# Substitutions in a minibinder against a flavin reductase

The target was a flavin reductase from an Acidimicrobiales bacterium.

Target sequence: MEDGAGPLTERSDYALYVVTATGRSGRRSGCLAGFVTQCSIEPVRFIVCVSKVNQTFETVEEASALALHLLGRDQHDLASLFGEATGDEVDKFAHCEWAPGTTGAPVLAACAAWVEATIDDRFDVGDHRAHLVSPVTGGAGAYAGVLTFQEARGLSPGHPAS

Starting binder: DEELREARERAREFRRFARRFLRERGVDPVALFMEVEMVASRRGEIPRTPEEARRALEEILEEYRR

Backbone model:
Amino acid sequence: MEDGAGPLTERSDYALYVVTATGRSGRRSGCLAGFVTQCSIEPVRFIVCVSKVNQTFETVEEASALALHLLGRDQHDLASLFGEATGDEVDKFAHCEWAPGTTGAPVLAACAAWVEATIDDRFDVGDHRAHLVSPVTGGAGAYAGVLTFQEARGLSPGHPAS
Amino acid sequence: DEELREARERAREFRRFARRFLRERGVDPVALFMEVEMVASRRGEIPRTPEEARRALEEILEEYRR
Repeated sequence: MEDGAGPLTERSDYALYVVTATGRSGRRSGCLAGFVTQCSIEPVRFIVCVSKVNQTFETVEEASALALHLLGRDQHDLASLFGEATGDEVDKFAHCEWAPGTTGAPVLAACAAWVEATIDDRFDVGDHRAHLVSPVTGGAGAYAGVLTFQEARGLSPGHPAS
Repeated sequence: DEELREARERAREFRRFARRFLRERGVDPVALFMEVEMVASRRGEIPRTPEEARRALEEILEEYRR
């Protein structure tokens, strides 16, 4: 049965992010994410949704904090790494520059912008769980524009005609 | 939860198949990341066989190229 959401989900645009966490066991995990939004200005808060069937989900549920990284237009390789390799097949952290943050979450400091954030609350929203997070520290790398959902799809083949 | 564990394994297998399927056809898997995630995240709809996976990906790819 059609609920009418197709055009909205197909035509909307949003930034792409990498979400990382270190669980209580010391396991590091990360994934590409698009269902992320700022949801409060004062205090600054974000909602970060992670699929319940993503390997990163288990790590995020063990963790008290996560790192959220905005991908720049020039960071397709990170999007490919965290979006293509999942679970225990590839150690993604052997293929990118990262360091443990003050919360223990892995930080990819070269991303366009990033925060480490505490996880304040969790909500089941269907096949994903939403995480309400509060930034505690952050930084920024070189900025060359934001990698978005629509740009990654090639609906605008990465560049205006120039 | 045994059901969730099995769903994660099927999702992992589907994502791997999708990556290979798309690359073999000259399509960057990042371009269709969210469409693949939509299939992989719906527990009862995760393809259980290579034929089901291929059909799902052919539909995604057909829509992408339209």

All structures and effects described here came from computation, not from experiment.

## S41Y

The binder with S41Y was predicted to bind far more weakly than the starting design, our first baseline. The serine, in the binder's second helix, had hydrogen-bonded to target S51 and rested against target D127. With tyrosine there, no reliable pose emerged. The ring may have been too bulky for the site, but that remained a guess.

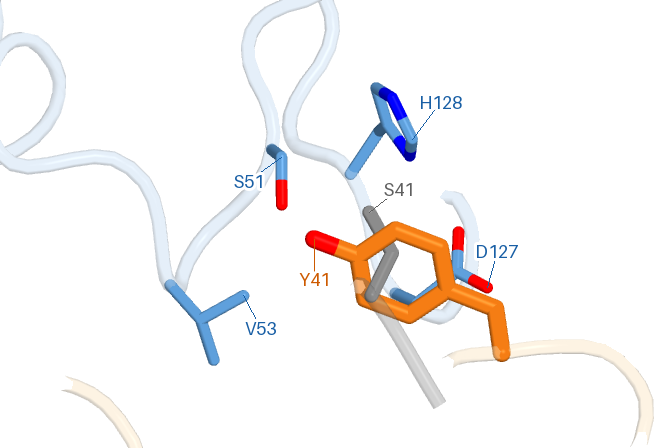
S41Y laid onto the earlier pose near target S51, V53, D127 and H128, with the old side chain gray, the new one orange and target residues blue. Throughout, dashed lines are the polar contacts of just the one model drawn; the text follows the consensus of the predictions, so the two can differ.

## A40L

A40L, one position earlier, was expected to raise affinity greatly, and it became part of the baseline. Leucine only grazed target V53, just as alanine had. Elsewhere, binder R8 picked up target N54 and Q55, while several contacts disappeared, including the hydrogen bond from binder S41 to target S51. The larger side chain may have adjusted how the helices sat, though its own contacts did not explain the gain.

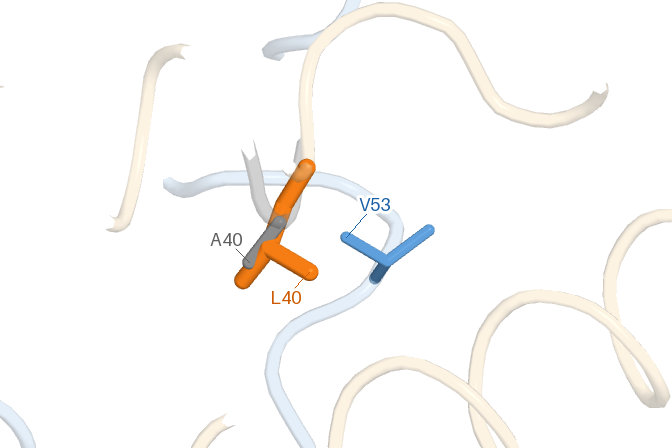
A40L beside target V53.

## Y64E

For Y64E, the computed consequence was a loss of affinity. In the binder's third helix, the tyrosine had hydrogen-bonded to the backbone of target R153 and to target S156, which it also leaned on. Glutamate scarcely reached R153. An opposite charge near that arginine was apparently no replacement for the tyrosine's reach and hydrogen bonds.

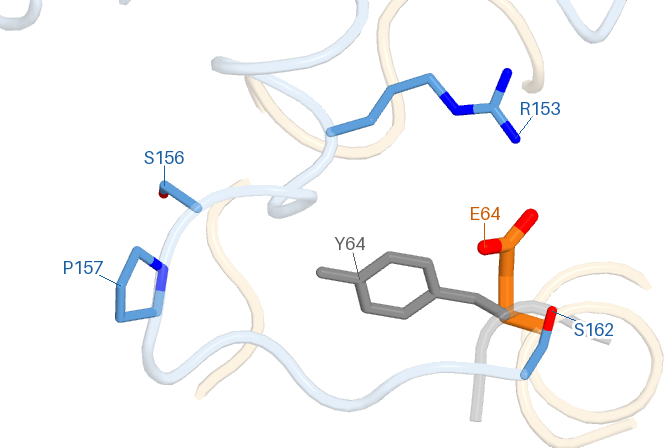
Y64E with target R153, S156, P157 and S162.

## P29A

The P29A mutant fell far short of the baseline in predicted binding. Proline, at the start of the second helix, had nestled against target E84, whereas alanine only brushed target A85. Contacts around E84 were reshuffled: binder R15 gained a salt bridge, but binder E37 came close with a like charge. Proline's rigid ring probably both supplied packing and held this corner in shape.

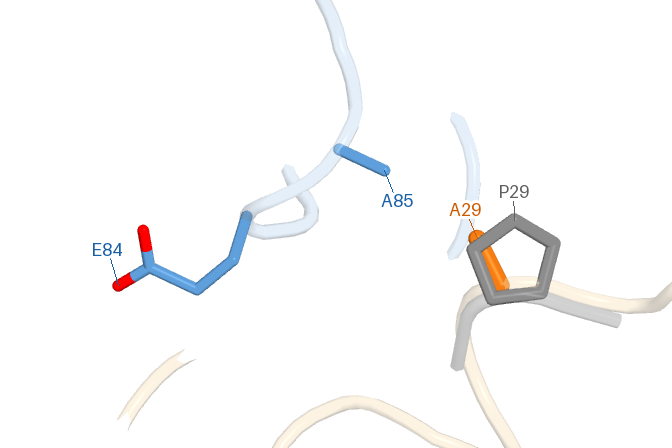
P29A near target E84 and A85.

## F33W

F33W in the second helix was expected to strengthen binding, and it joined A40L in the baseline. Phenylalanine had packed against target L32 alone, while tryptophan covered target L16, L32, A33 and G34. The broader ring seemed to fill this nonpolar patch more completely, outweighing the loss of packing between binder Y64 and target S156.

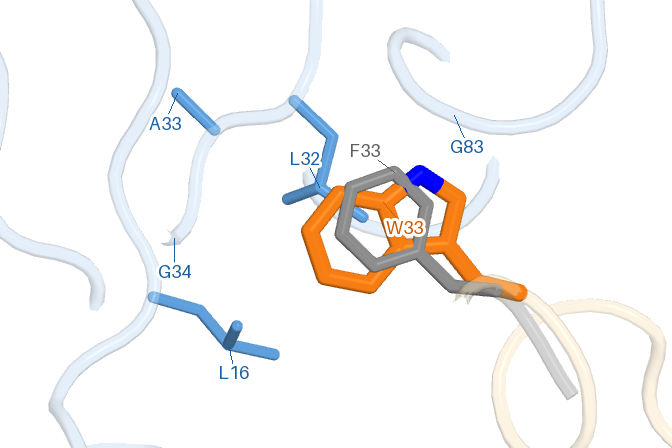
F33W among target L16, L32, A33, G34 and G83.

## A7R

The modelled effect of A7R was weaker binding. In the first helix, arginine made fuller contact with target V53 than alanine had, but binder R12 lost its packing against target Q55. A long, charged side chain may have been an awkward partner for the valine, nudging the helix out of place.

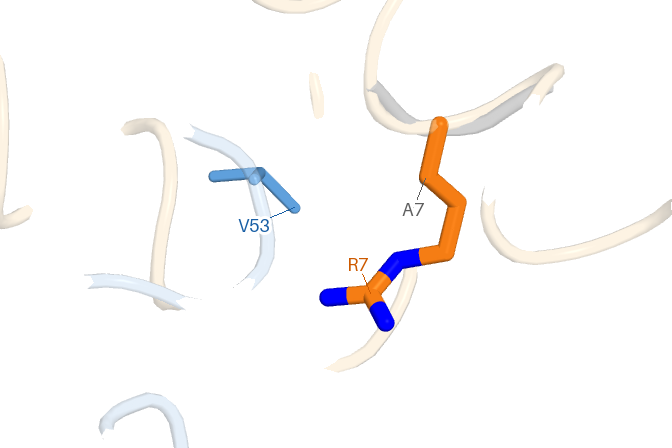
A7R beside target V53.

## V30F

The binder with V30F was predicted to underperform the baseline badly. Valine, early in the second helix, had fitted against target H76, A79 and S80. Phenylalanine kept A79 but otherwise reached toward target L32, A152 and R153, and binder D28 lost its hydrogen bond to H76. The ring presumably could not fit where valine had, and a new salt bridge from binder R12 to target D88 did not compensate.

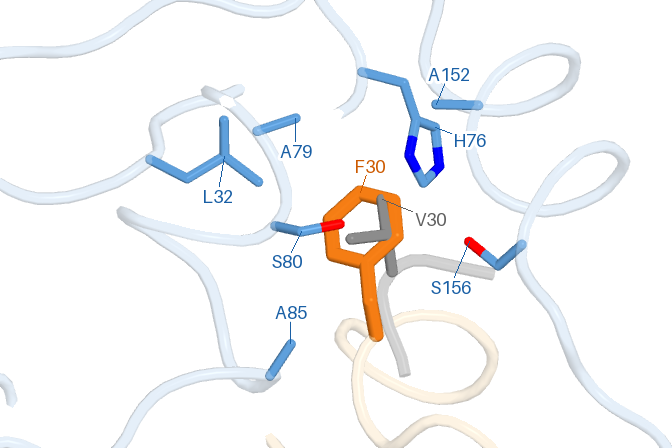
V30F with target L32, H76, A79, S80, A85, A152 and S156.

## D28E

D28E, in the loop before the second helix, was expected to lower affinity. Aspartate had hydrogen-bonded to target H76 despite lying near the negatively charged target E84. Glutamate lost the bond and kept the unfavorable neighbor, and binder R12 also let go of target Q55. One extra methylene likely put the carboxylate in the wrong place for the histidine.

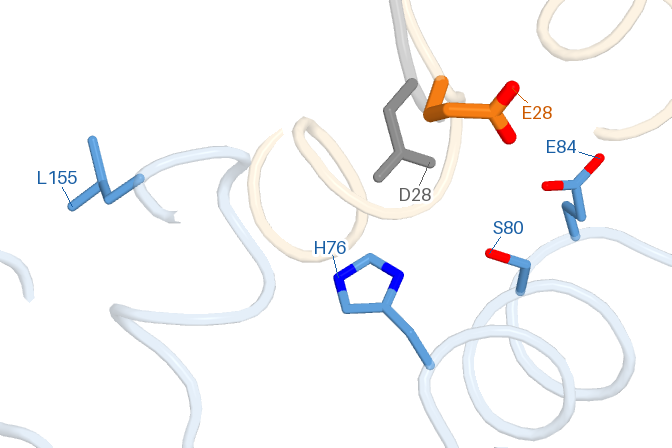
D28E near target H76, S80, E84 and L155.

## E35R

The charge reversal E35R made little difference to predicted binding and was not kept. This second-helix glutamate had formed a salt bridge with target R153, whereas arginine found no lasting partner. Binder Y64 regained its packing against target S156. Either that offset the loss, or the salt bridge had contributed little.

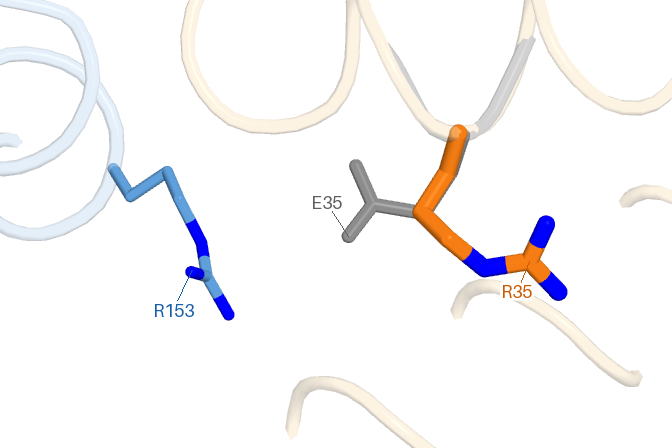
E35R beside target R153.

## A31K

The A31K mutant roughly matched the baseline in modelled affinity, so alanine stayed. Both side chains packed against target R153 from the second helix, and in the mutant binder D28 added a hydrogen bond to target S80. Lysine's flexibility may have let it make contact while keeping its charge away from the arginine's.

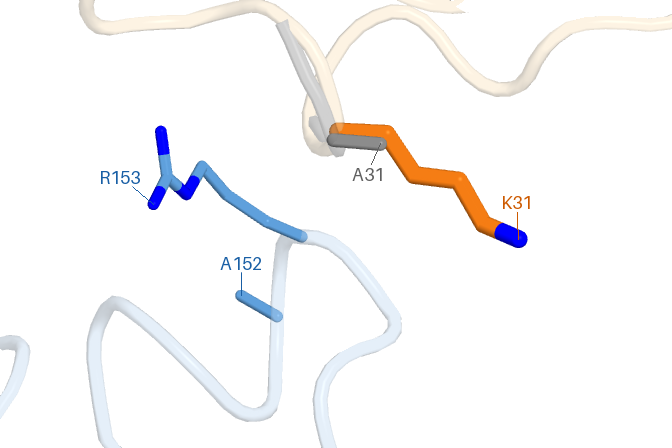
A31K with target A152 and R153.

## R12N

R12N in the first helix was expected to leave affinity about the same, and the baseline stood. Arginine had packed against target Q55 and formed a salt bridge with target E89. Asparagine kept the Q55 contact and traded the bridge for packing against target T86, which suggested that a positive charge was dispensable here.

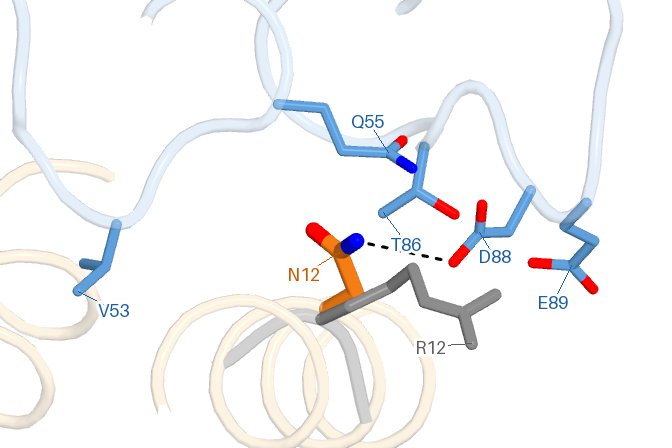
R12N near target V53, Q55, T86, D88 and E89.

## R12T

At the same position, R12T brought a predicted gain in binding and was carried forward. Threonine also gave up the salt bridge to target E89, but it hydrogen-bonded to target Q55, which arginine and asparagine had merely rested against. That bond, made by a short side chain with little freedom to lose, was the likeliest reason.

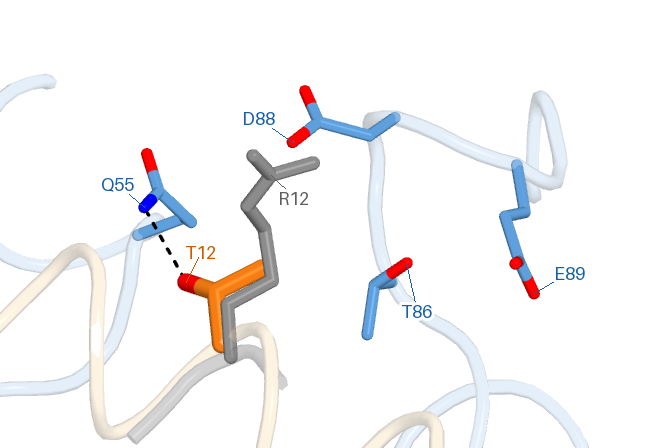
R12T with target Q55, T86, D88 and E89.

## V30A

The binder with V30A was computed to bind much less well than the baseline. Alanine gave up valine's packing against target H76, A79 and S80, only skimming S80 and A85, and the pose shifted. Binder R16 and R19 found new contacts, but R8 lost target N54 and Q55, and T12 lost its hydrogen bond. Together with V30F, this pointed to an anchoring site that called for a medium-sized side chain.

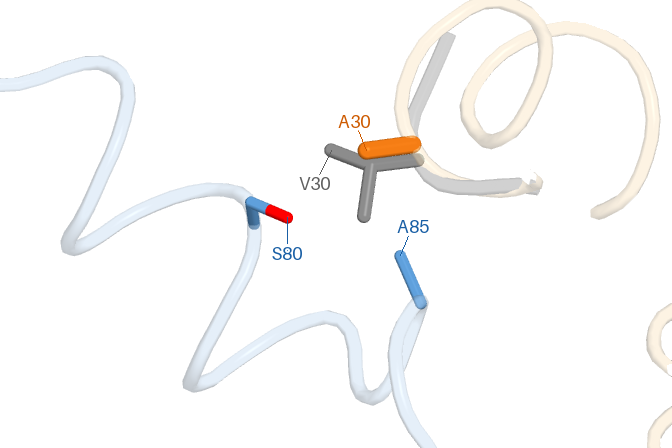
V30A near target S80 and A85, with the old binder laid onto the new pose.

## A11V

A11V in the first helix was expected to reduce affinity sharply. Valine still touched target V53, but binder L4 came away from target K52, and binder R8 from target N54 and Q55. Binder Y64 gained a bond to the backbone of target R153, to little avail. The added methyl groups probably propped the first helix away from the target.

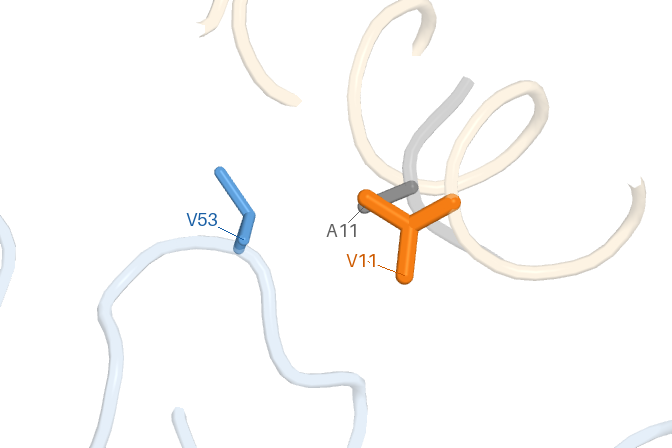
A11V against target V53.

## R23V

R23V had no clear consequence for predicted binding and was set aside. Arginine, late in the first helix, had formed a salt bridge with target E84, while valine made no persistent contact. The bridge may have mattered little because binder R19 also lay against that glutamate.

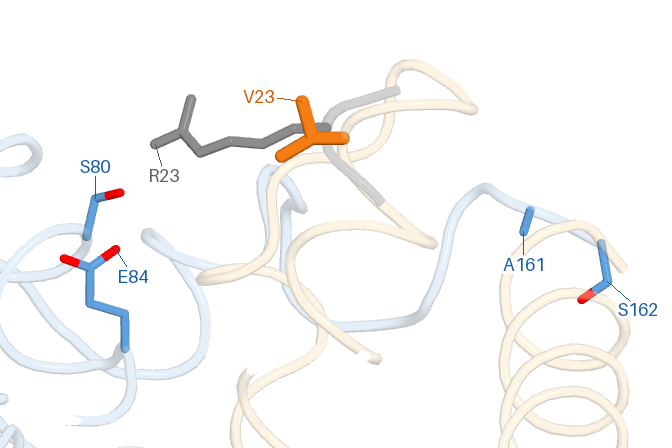
R23V near target S80, E84, A161 and S162.

## R20H

The R20H mutant was predicted to bind about as well as the baseline, which stayed unchanged. Neither arginine nor histidine at this first-helix position held a steady contact with the target, so there was presumably little to gain or lose.

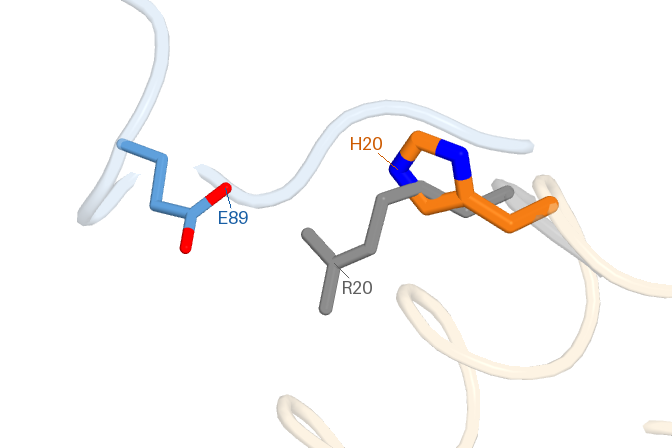
R20H with target E89.

## The final design: R12T/F33W/A40L

The best design combined these three substitutions. It was predicted to bind far better than the starting binder, with a confidently modelled interface.

Final binder: DEELREARERATEFRRFARRFLRERGVDPVALWMEVEMVLSRRGEIPRTPEEARRALEEILEEYRR

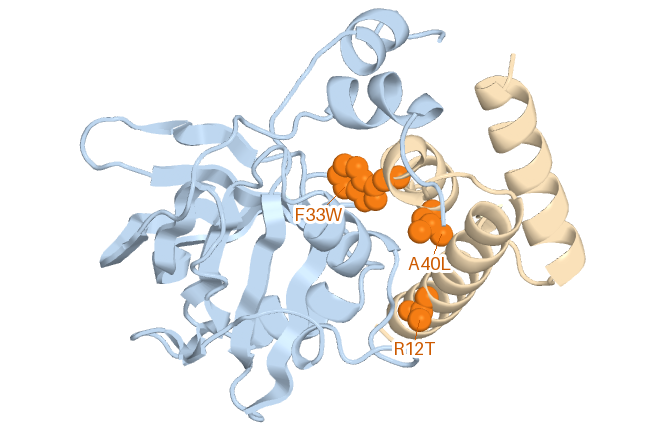
The final complex, with the target pale blue, the binder pale orange and the side chains that differ from the start shown as orange spheres.

## What this target wants from a binder

The predictions favored a close fit in two regions. In the binder's second helix, they favored proline at 29 against target E84, a medium-sized valine at 30 against target H76, A79 and S80, and a broad tryptophan at 33 over target L16, L32 and A33. Just before that helix, aspartate at 28 suited target H76 better than glutamate did. Binder M34 packed against target F35 and F149, but was never varied.

Along the target's stretch from K52 to Q55, the predictions favored small residues at binder positions 7 and 11, and threonine at 12 to hydrogen-bond with Q55. Binder R8, also untested, made extensive contacts here and bridged to target E58. Leucine at 40 was strongly favored, for reasons that seemed indirect.

The changes to avoid were added bulk at 7, 11 or 41, a much larger or smaller residue at 30, alanine at 29, and glutamate in place of Y64. Charge appeared less important than shape: the salt bridges from binder positions 12, 23 and 35 could each be given up without a predicted cost, and positions 20 and 31 tolerated the substitutions tried.